Minibinder design against an Anaerostipes alpha/beta hydrolase

The target was an alpha/beta hydrolase from Anaerostipes, possibly a single domain of it.

Target sequence: MKEKAMALILPGLGYHSDKPLLYYAKKRFQKRGYKIREIVYRNLPEWSEDNLDILADIVTDQAEEQLRQIDAESYEDIVFISKSIGSVAACRMIEEWNKKWEHICFTPVNLTVPLLQPENTMVFSGTADPLINTAELKKVCKHREIPLYLIEDGNHSLETGDVLQDLRQLRRIMGIL

Starting binder sequence: MTEREKRRAAFVERGINKILSGVESGKLSKEEAISLFDYFIEYFSDNPEFLKELEERKNEVKQ

The predicted pose of the binder on its target:
Amino acid sequence: MKEKAMALILPGLGYHSDKPLLYYAKKRFQKRGYKIREIVYRNLPEWSEDNLDILADIVTDQAEEQLRQIDAESYEDIVFISKSIGSVAACRMIEEWNKKWEHICFTPVNLTVPLLQPENTMVFSGTADPLINTAELKKVCKHREIPLYLIEDGNHSLETGDVLQDLRQLRRIMGIL
Amino acid sequence: MTEREKRRAAFVERGINKILSGVESGKLSKEEAISLFDYFIEYFSDNPEFLKELEERKNEVKQ
Repeated sequence: MKEKAMALILPGLGYHSDKPLLYYAKKRFQKRGYKIREIVYRNLPEWSEDNLDILADIVTDQAEEQLRQIDAESYEDIVFISKSIGSVAACRMIEEWNKKWEHICFTPVNLTVPLLQPENTMVFSGTADPLINTAELKKVCKHREIPLYLIEDGNHSLETGDVLQDLRQLRRIMGIL
Repeated sequence: MTEREKRRAAFVERGINKILSGVESGKLSKEEAISLFDYFIEYFSDNPEFLKELEERKNEVKQ
């Protein structure tokens, strides 16, 4: 008998699954009957921003190993919920399995942008996020018809520093999911 | 060879090339490069096919 649905959480390095975006996304999908599975990264090297591509390879390799230990074929529906560098791994894994799994992409990095897939992806990004070229992200999402939700003045956590405004934006984001 | 094995082989190759390029360009010291090779050697400790190449490239940097 196949399971109904799984939500696979791919966190960032400093943005853990208990942080607001991932925490409430988990709650939303849990209420819909999705089983929550979280990717855990271990023993990552300390590298500069110049080595993000290698770090993404490590994150992808570890996420792939954990997914292979889960019987993904037993689920009717799978959604990837990714944050930052985790979005690179999510895109690569969806492509490798050659599946049309849904992808909720929070705060992609520049490495993510060319990998974003049409039809199954939605993207949330902050216009004040220093880790993404917003103009390039907008161009790619427009050309590929990928829903892109920009948070004006939002940083890499989709926050502006005004708590009440940030809570309002978080509510809006969760309403889209 | 499986798709996973192909991806891991490509990963190892990219890692080696990035470390060597970093030393040649001056972005990495020899000590930093050796530390990164040691990280990968431990990471792939169950993969003897990758360890031979990693050790060889590490030794080239030491010279």

All structures and effects on binding here were computed predictions, not measurements.

The first trial used the starting binder as the template and put leucine in place of Phe11 and phenylalanine in place of Lys27. Versus the template, the variant was predicted to bind about equally well. Leu11, on the binder's first helix, rested against the target's Asp57, Ile58 and Asp61 just as phenylalanine had, suggesting that a ring was not essential. Loop position 27 lost a marginal contact with the target's Asp50. The template was unchanged.

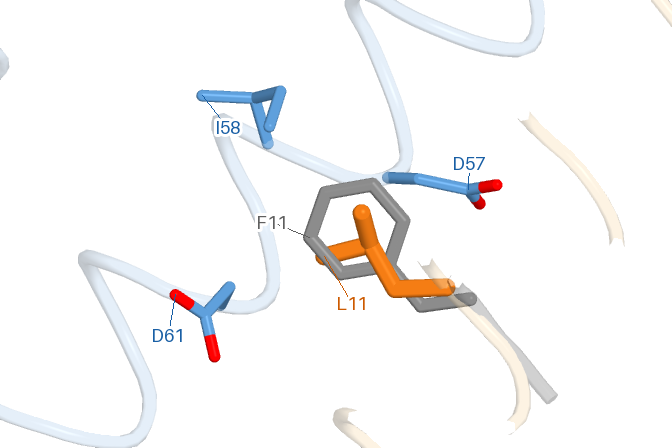
Leucine in place of Phe11 beside the target's Asp57, Ile58 and Asp61, with the old side chain gray, the new one orange and target residues blue. In every panel, a dashed line is a polar contact in that particular model; the description keeps to bonds found in a majority of the models.

Leucine in place of Phe11 was next paired with aspartate in place of Tyr39. With the template as the baseline, this sharply lowered predicted affinity, and no reliable binding arrangement emerged. Tyr39, on the second helix, had hydrogen-bonded to the backbone of the target's Asn43 and lain against its Pro45 and Ile58. Since Leu11 had been tolerated, the likelier cause was the short, charged aspartate, a poor cover for those nonpolar residues.

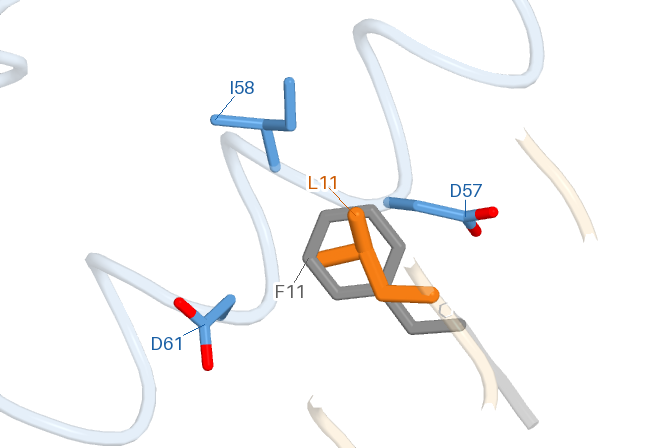
Leucine in place of Phe11, with the target's Asp57, Ile58 and Asp61.

The next trial put alanine in place of Arg7 and lysine in place of Tyr43. The variant's predicted affinity increased greatly. On the second helix, Lys43 traded tyrosine's hydrogen bond to the target's Asp61 for salt bridges with Asp61 and Glu65, a natural match for this acidic patch. Ala7 gave up arginine's salt bridges to the target's Glu64 and Glu96, but also removed a positive charge near its Arg92. The binder shifted, losing salt bridges from Arg4, Arg8 and Arg14, while Leu36 reached the target's Pro45 and Ile54 and Tyr39 hydrogen-bonded to its Gln62. Either substitution could have contributed, and both entered the template.

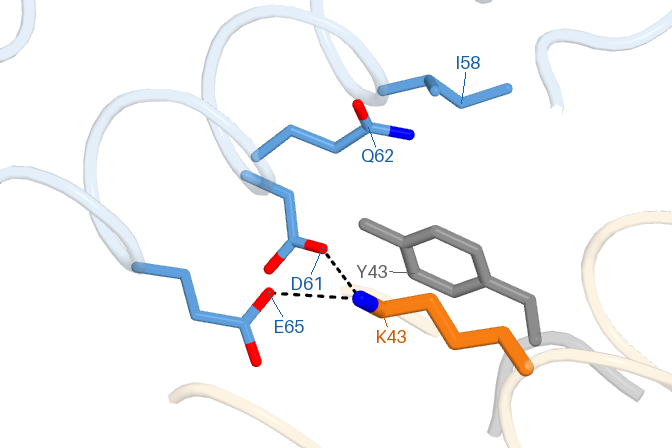
Lysine in place of Tyr43, with the target's Ile58, Asp61, Gln62 and Glu65.

With threonine in place of Ile19 and valine in place of Phe40, the binder was expected to bind far worse. It could not be placed on the target with confidence. Ile19, on the first helix, had only grazed the target's Ile54, whereas Phe40, on the second, had leaned on its Ile58. Valine may have been too short to do the same, though threonine could also have disturbed the binder's own packing.

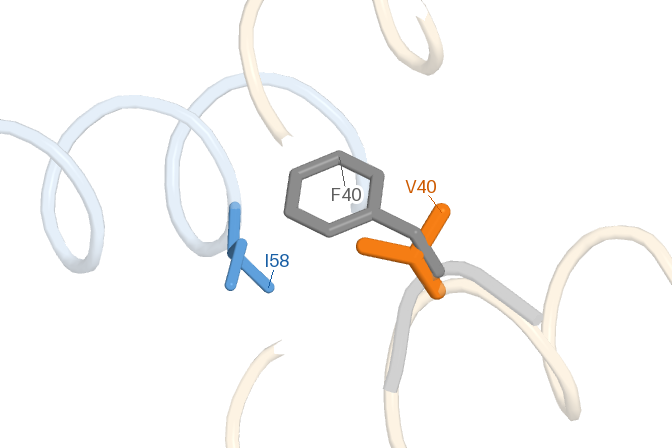
Valine in place of Phe40, with the target's Ile58.

A variant with tyrosine in place of Lys27 and glutamate in place of Lys43 showed a loss in predicted affinity. Tyr27 gained a hydrogen bond to the backbone of the target's Asp50, and Glu43 found a salt bridge with the target's Arg42. However, the charge reversal gave up lysine's links to Asp61 and Glu65 and set an acid beside Asp61, which probably outweighed those gains.

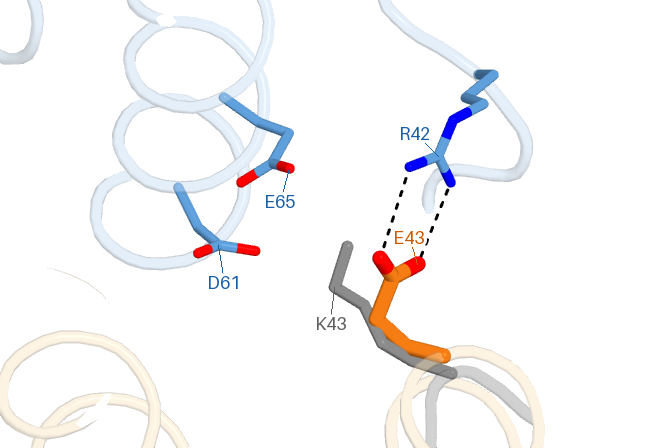
Glutamate in place of Lys43, with the target's Arg42, Asp61 and Glu65.

Tyrosine in place of Phe11 came with leucine in place of Phe50. Versus the template, the variant was modelled as binding far worse. The binder moved: Tyr11 lay against the target's Asp61 and Glu65, having left Asp57 and Ile58, and Lys18 lost its hold on the target's Asp53 and Ile54. The added hydroxyl may have fitted the original site poorly. Position 50, on the third helix, had no lasting target contact in either form, so any effect there was presumably indirect.

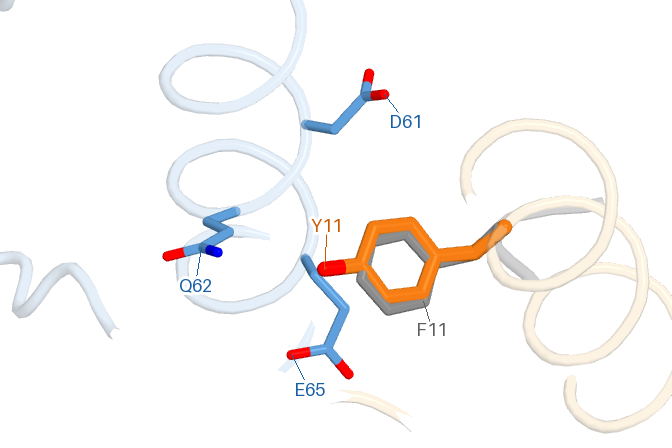
Tyrosine in place of Phe11, with the target's Asp61, Gln62 and Glu65 and the old binder laid onto the new pose.

Valine in place of Ser35 and tryptophan in place of Phe40 were tried together. Relative to the template, they greatly lowered computed affinity and left the binder's placement uncertain. Ser35, on the second helix, had only brushed the target's Pro45 and Glu46. Tryptophan may have been too bulky for phenylalanine's spot against the target's Ile58, although valine, which is less suited to helices, could have shared the responsibility.

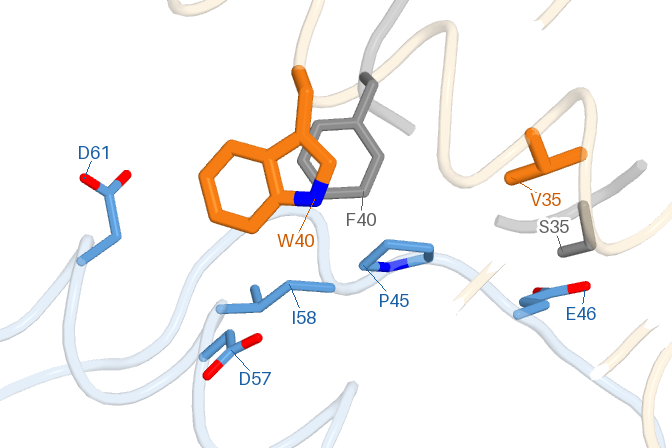
Tryptophan in place of Phe40 and valine in place of Ser35, with the target's Pro45, Glu46, Asp57, Ile58 and Asp61.

Another trial put tryptophan in place of Leu36 and methionine in place of Tyr39. The variant's predicted affinity decreased steeply, and no dependable complex was obtained. These second-helix neighbours had together covered the target's Pro45, Ile54 and Ile58. Tryptophan might have crowded this nonpolar patch, while methionine had neither tyrosine's flat ring nor its hydroxyl for the target's Gln62.

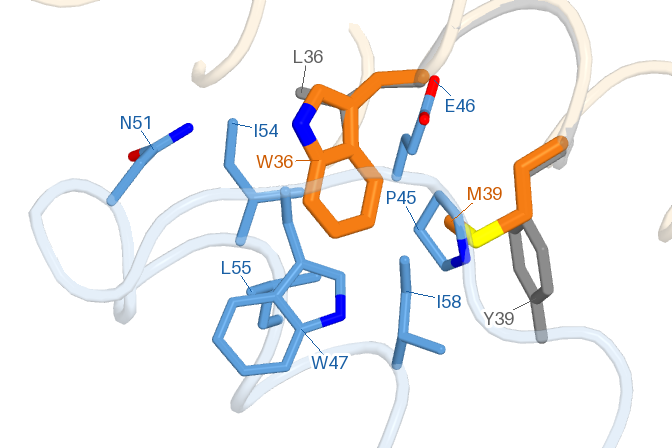
Tryptophan in place of Leu36 and methionine in place of Tyr39, laid onto the earlier design's pose, with target residues including Pro45, Trp47, Ile54 and Ile58.

Given valine in place of Glu32 and glutamate in place of Phe40, the binder was predicted to bind far worse. Its position on the target was again unresolved. Glu32, on the second helix, had made only glancing contact with the target's Ser48. The more plausible problem was Glu40, which replaced a nonpolar partner for the target's Ile58 with a negative charge facing an already acidic helix.

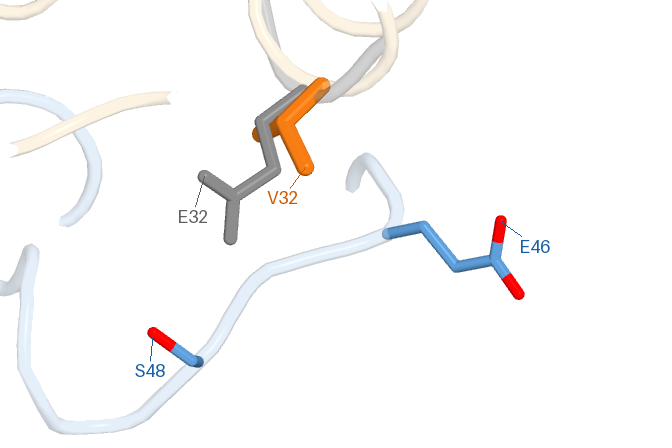
Valine in place of Glu32, laid onto the earlier design's pose, with the target's Glu46 and Ser48.

A variant with isoleucine in place of Lys27 and methionine in place of Lys43 registered a large loss in predicted affinity. Ile27 settled against the target's Asp50, but Met43 scarcely reached Asp61, and the binder's Phe11 came away from Ile58. Methionine resembles lysine in length but has no charge, so the missing salt bridges to the target's Asp61 and Glu65 were a likely cause, even though the binder's Arg4 and Arg8 took up those acids.

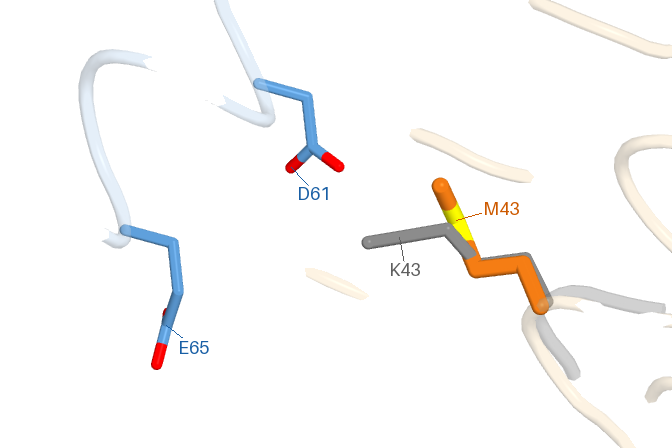
Methionine in place of Lys43, with the target's Asp61 and Glu65.

Tyrosine in place of Lys18 was combined with threonine in place of Lys27. Versus the template, the variant was expected to bind much more weakly. Lys18, on the first helix, had lain along the target's Ile54 and formed salt bridges with its Asp53 and Asp57. Tyrosine kept only the Ile54 contact, and the binder's Phe40 also lost touch with Ile58. Thr27 gave up very little, so the lost charge at position 18 seemed the stronger explanation.

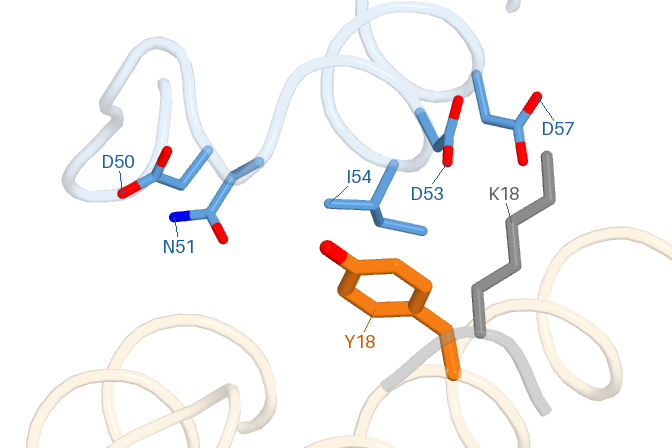
Tyrosine in place of Lys18, with the target's Asp50, Asn51, Asp53, Ile54 and Asp57.

The following trial put isoleucine in place of Leu28 and tyrosine in place of Lys43. Against the template baseline, this lowered predicted affinity. In the loop, Ile28 lost leucine's contact with the target's Asn51. The restored Tyr43 touched the target's Ile58 and hydrogen-bonded to its Asp61, but could not replace lysine's salt bridges. The binder shifted, taking Leu36 off the target's Pro45 and Ile54. This was consistent with lysine having helped earlier, though Ile28 complicated the comparison.

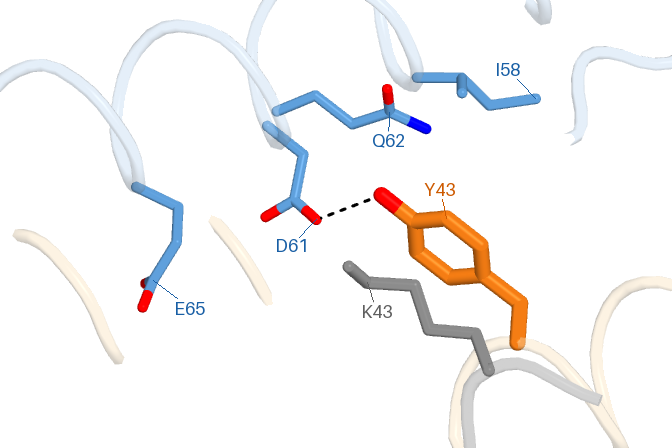
Tyrosine in place of Lys43, with the target's Ile58, Asp61, Gln62 and Glu65.

Tyrosine in place of Arg4 and glutamate in place of Ala7 were then introduced on the first helix. The variant's predicted affinity increased. Neither position had been in steady contact with the target, Tyr4 remained clear of it, and Glu7 brought a like charge near its Asp61. The binder's Arg8 regained a salt bridge with Asp61, but so had it in poorer variants, and the contacts did not really explain the gain. Both substitutions joined the template.

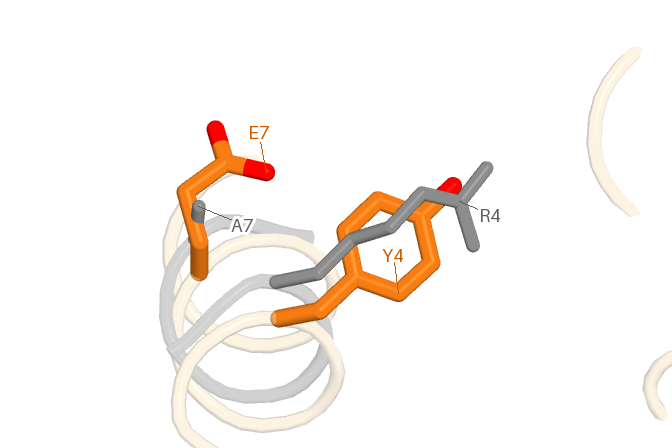
Tyrosine in place of Arg4 and glutamate in place of Ala7, with no target residue close enough to be drawn.

With arginine in place of Lys27 and leucine in place of Tyr39, the binder was modelled as binding far worse. Arg27 lay against the target's Asp50, as lysine did in this template. Leu39 still touched the target's Asn43 but lost Pro45, Ile58 and the hydrogen bond to Gln62. Nonpolar character alone therefore appeared insufficient at position 39.

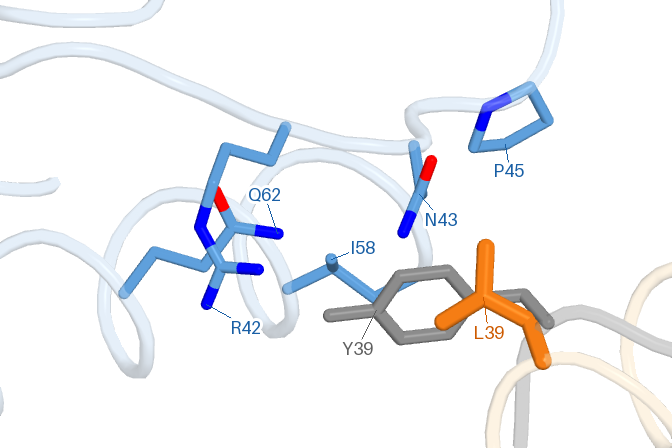
Leucine in place of Tyr39, with the target's Arg42, Asn43, Pro45, Ile58 and Gln62.

A variant with serine in place of Lys27 and methionine in place of Tyr39 gave a large loss in computed affinity. No trustworthy bound structure resulted. Serine may have forfeited lysine's contact with the target's Asp50, but this was another setback involving Met39, now with Leu36 intact. That again suggested that tyrosine's ring and hydroxyl were needed to span the target's Pro45, Ile58 and Gln62.

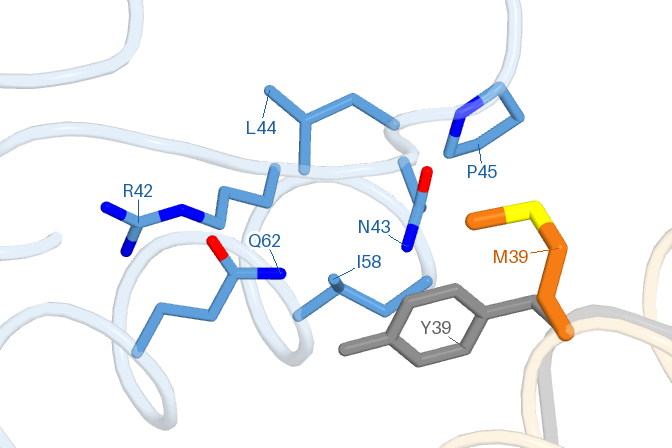
Methionine in place of Tyr39, with target residues including Asn43, Pro45, Ile58 and Gln62.

Tryptophan in place of Phe11 was paired with valine in place of Phe40. Versus the template, the variant was predicted to bind far worse, with no clear way of sitting on the target. The phenylalanines had rested on the same target helix, Phe11 on Asp57 and Asp61 and Phe40 on Ile58. Tryptophan may have been too large and valine too small. Val40 had appeared in an earlier loss, so tryptophan's own effect remained uncertain.

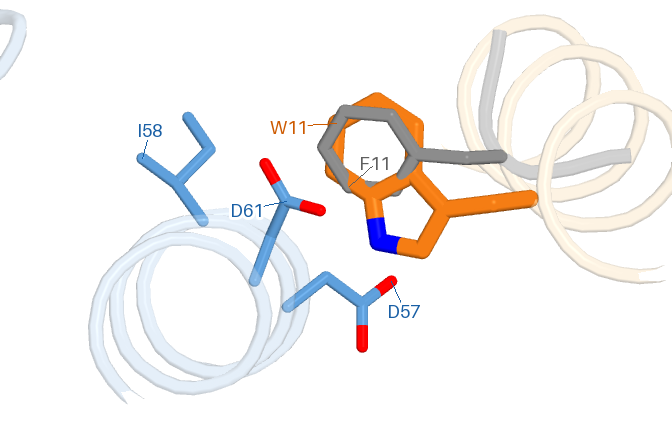
Tryptophan in place of Phe11, with the target's Asp57, Ile58 and Asp61.

Leucine in place of Glu32 came with tyrosine in place of Phe40. Taking the template as the baseline, the pair raised predicted affinity. Leu32 rested against the target's Asn51, where glutamate had only skimmed Ser48, and it removed a negative charge near an acidic surface. Tyr40 preserved the contact with the target's Ile58, probably because it kept phenylalanine's ring shape. Their contributions could not be separated, and both were carried into the template.

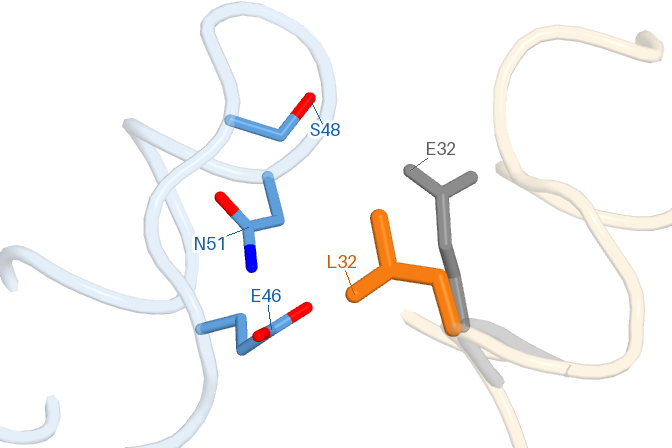
Leucine in place of Glu32, with the target's Glu46, Ser48 and Asn51.

Alanine in place of Lys18 and asparagine in place of Ile19 were tried together. The variant's predicted affinity fell sharply, and its placement was unreliable. Alanine could not supply lysine's salt bridges to the target's Asp53 and Asp57 or its reach along Ile54. Asn19 made polar a position that had only just met Ile54 and may have supported the binder's fold. The template stayed as it was.

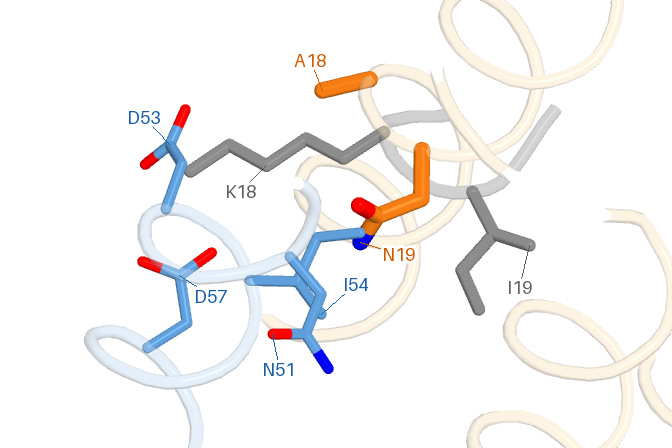
Alanine in place of Lys18 and asparagine in place of Ile19, laid onto the earlier design's pose, with the target's Asn51, Asp53, Ile54 and Asp57.

The best design overall carried Tyr4, Glu7, Leu32, Tyr40 and Lys43. It was predicted to bind far better than the starting binder, through a confidently modelled interface.

Final binder sequence: MTEYEKERAAFVERGINKILSGVESGKLSKELAISLFDYYIEKFSDNPEFLKELEERKNEVKQ

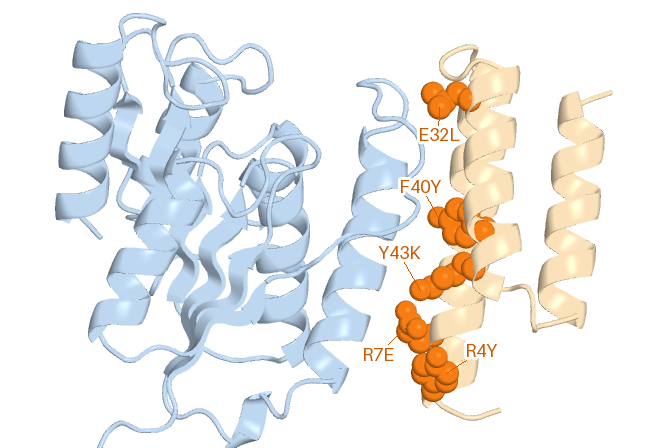
The final complex, with the target pale blue, the binder pale orange and side chains that differ from the start as orange spheres.

Overall, the predictions favored a binder that covered the target's Pro45, Ile54 and Ile58 and met the surrounding acids with positive charge. On the binder, that meant lysine at 18 for the target's Asp53 and Asp57, and lysine at 43 for its Asp61 and Glu65, supported by Arg8. Between them, the preferred residues were tyrosine at 39, with its hydroxyl on the target's Gln62, phenylalanine or tyrosine at 40, and leucine at 36. Position 11 took phenylalanine or, in the starting binder, leucine. Leucines at 28 and 32 lined the edge by the target's Asn51, while no replacement at 27 showed a clear benefit.

The predictions argued against removing either lysine's charge, replacing Tyr39, putting a small, acidic or oversized side chain at 40, enlarging 11 or 36, or making 19 polar. Because substitutions always came in pairs, these preferences were inferences, firmest at 39, 40 and 43, where several variants agreed.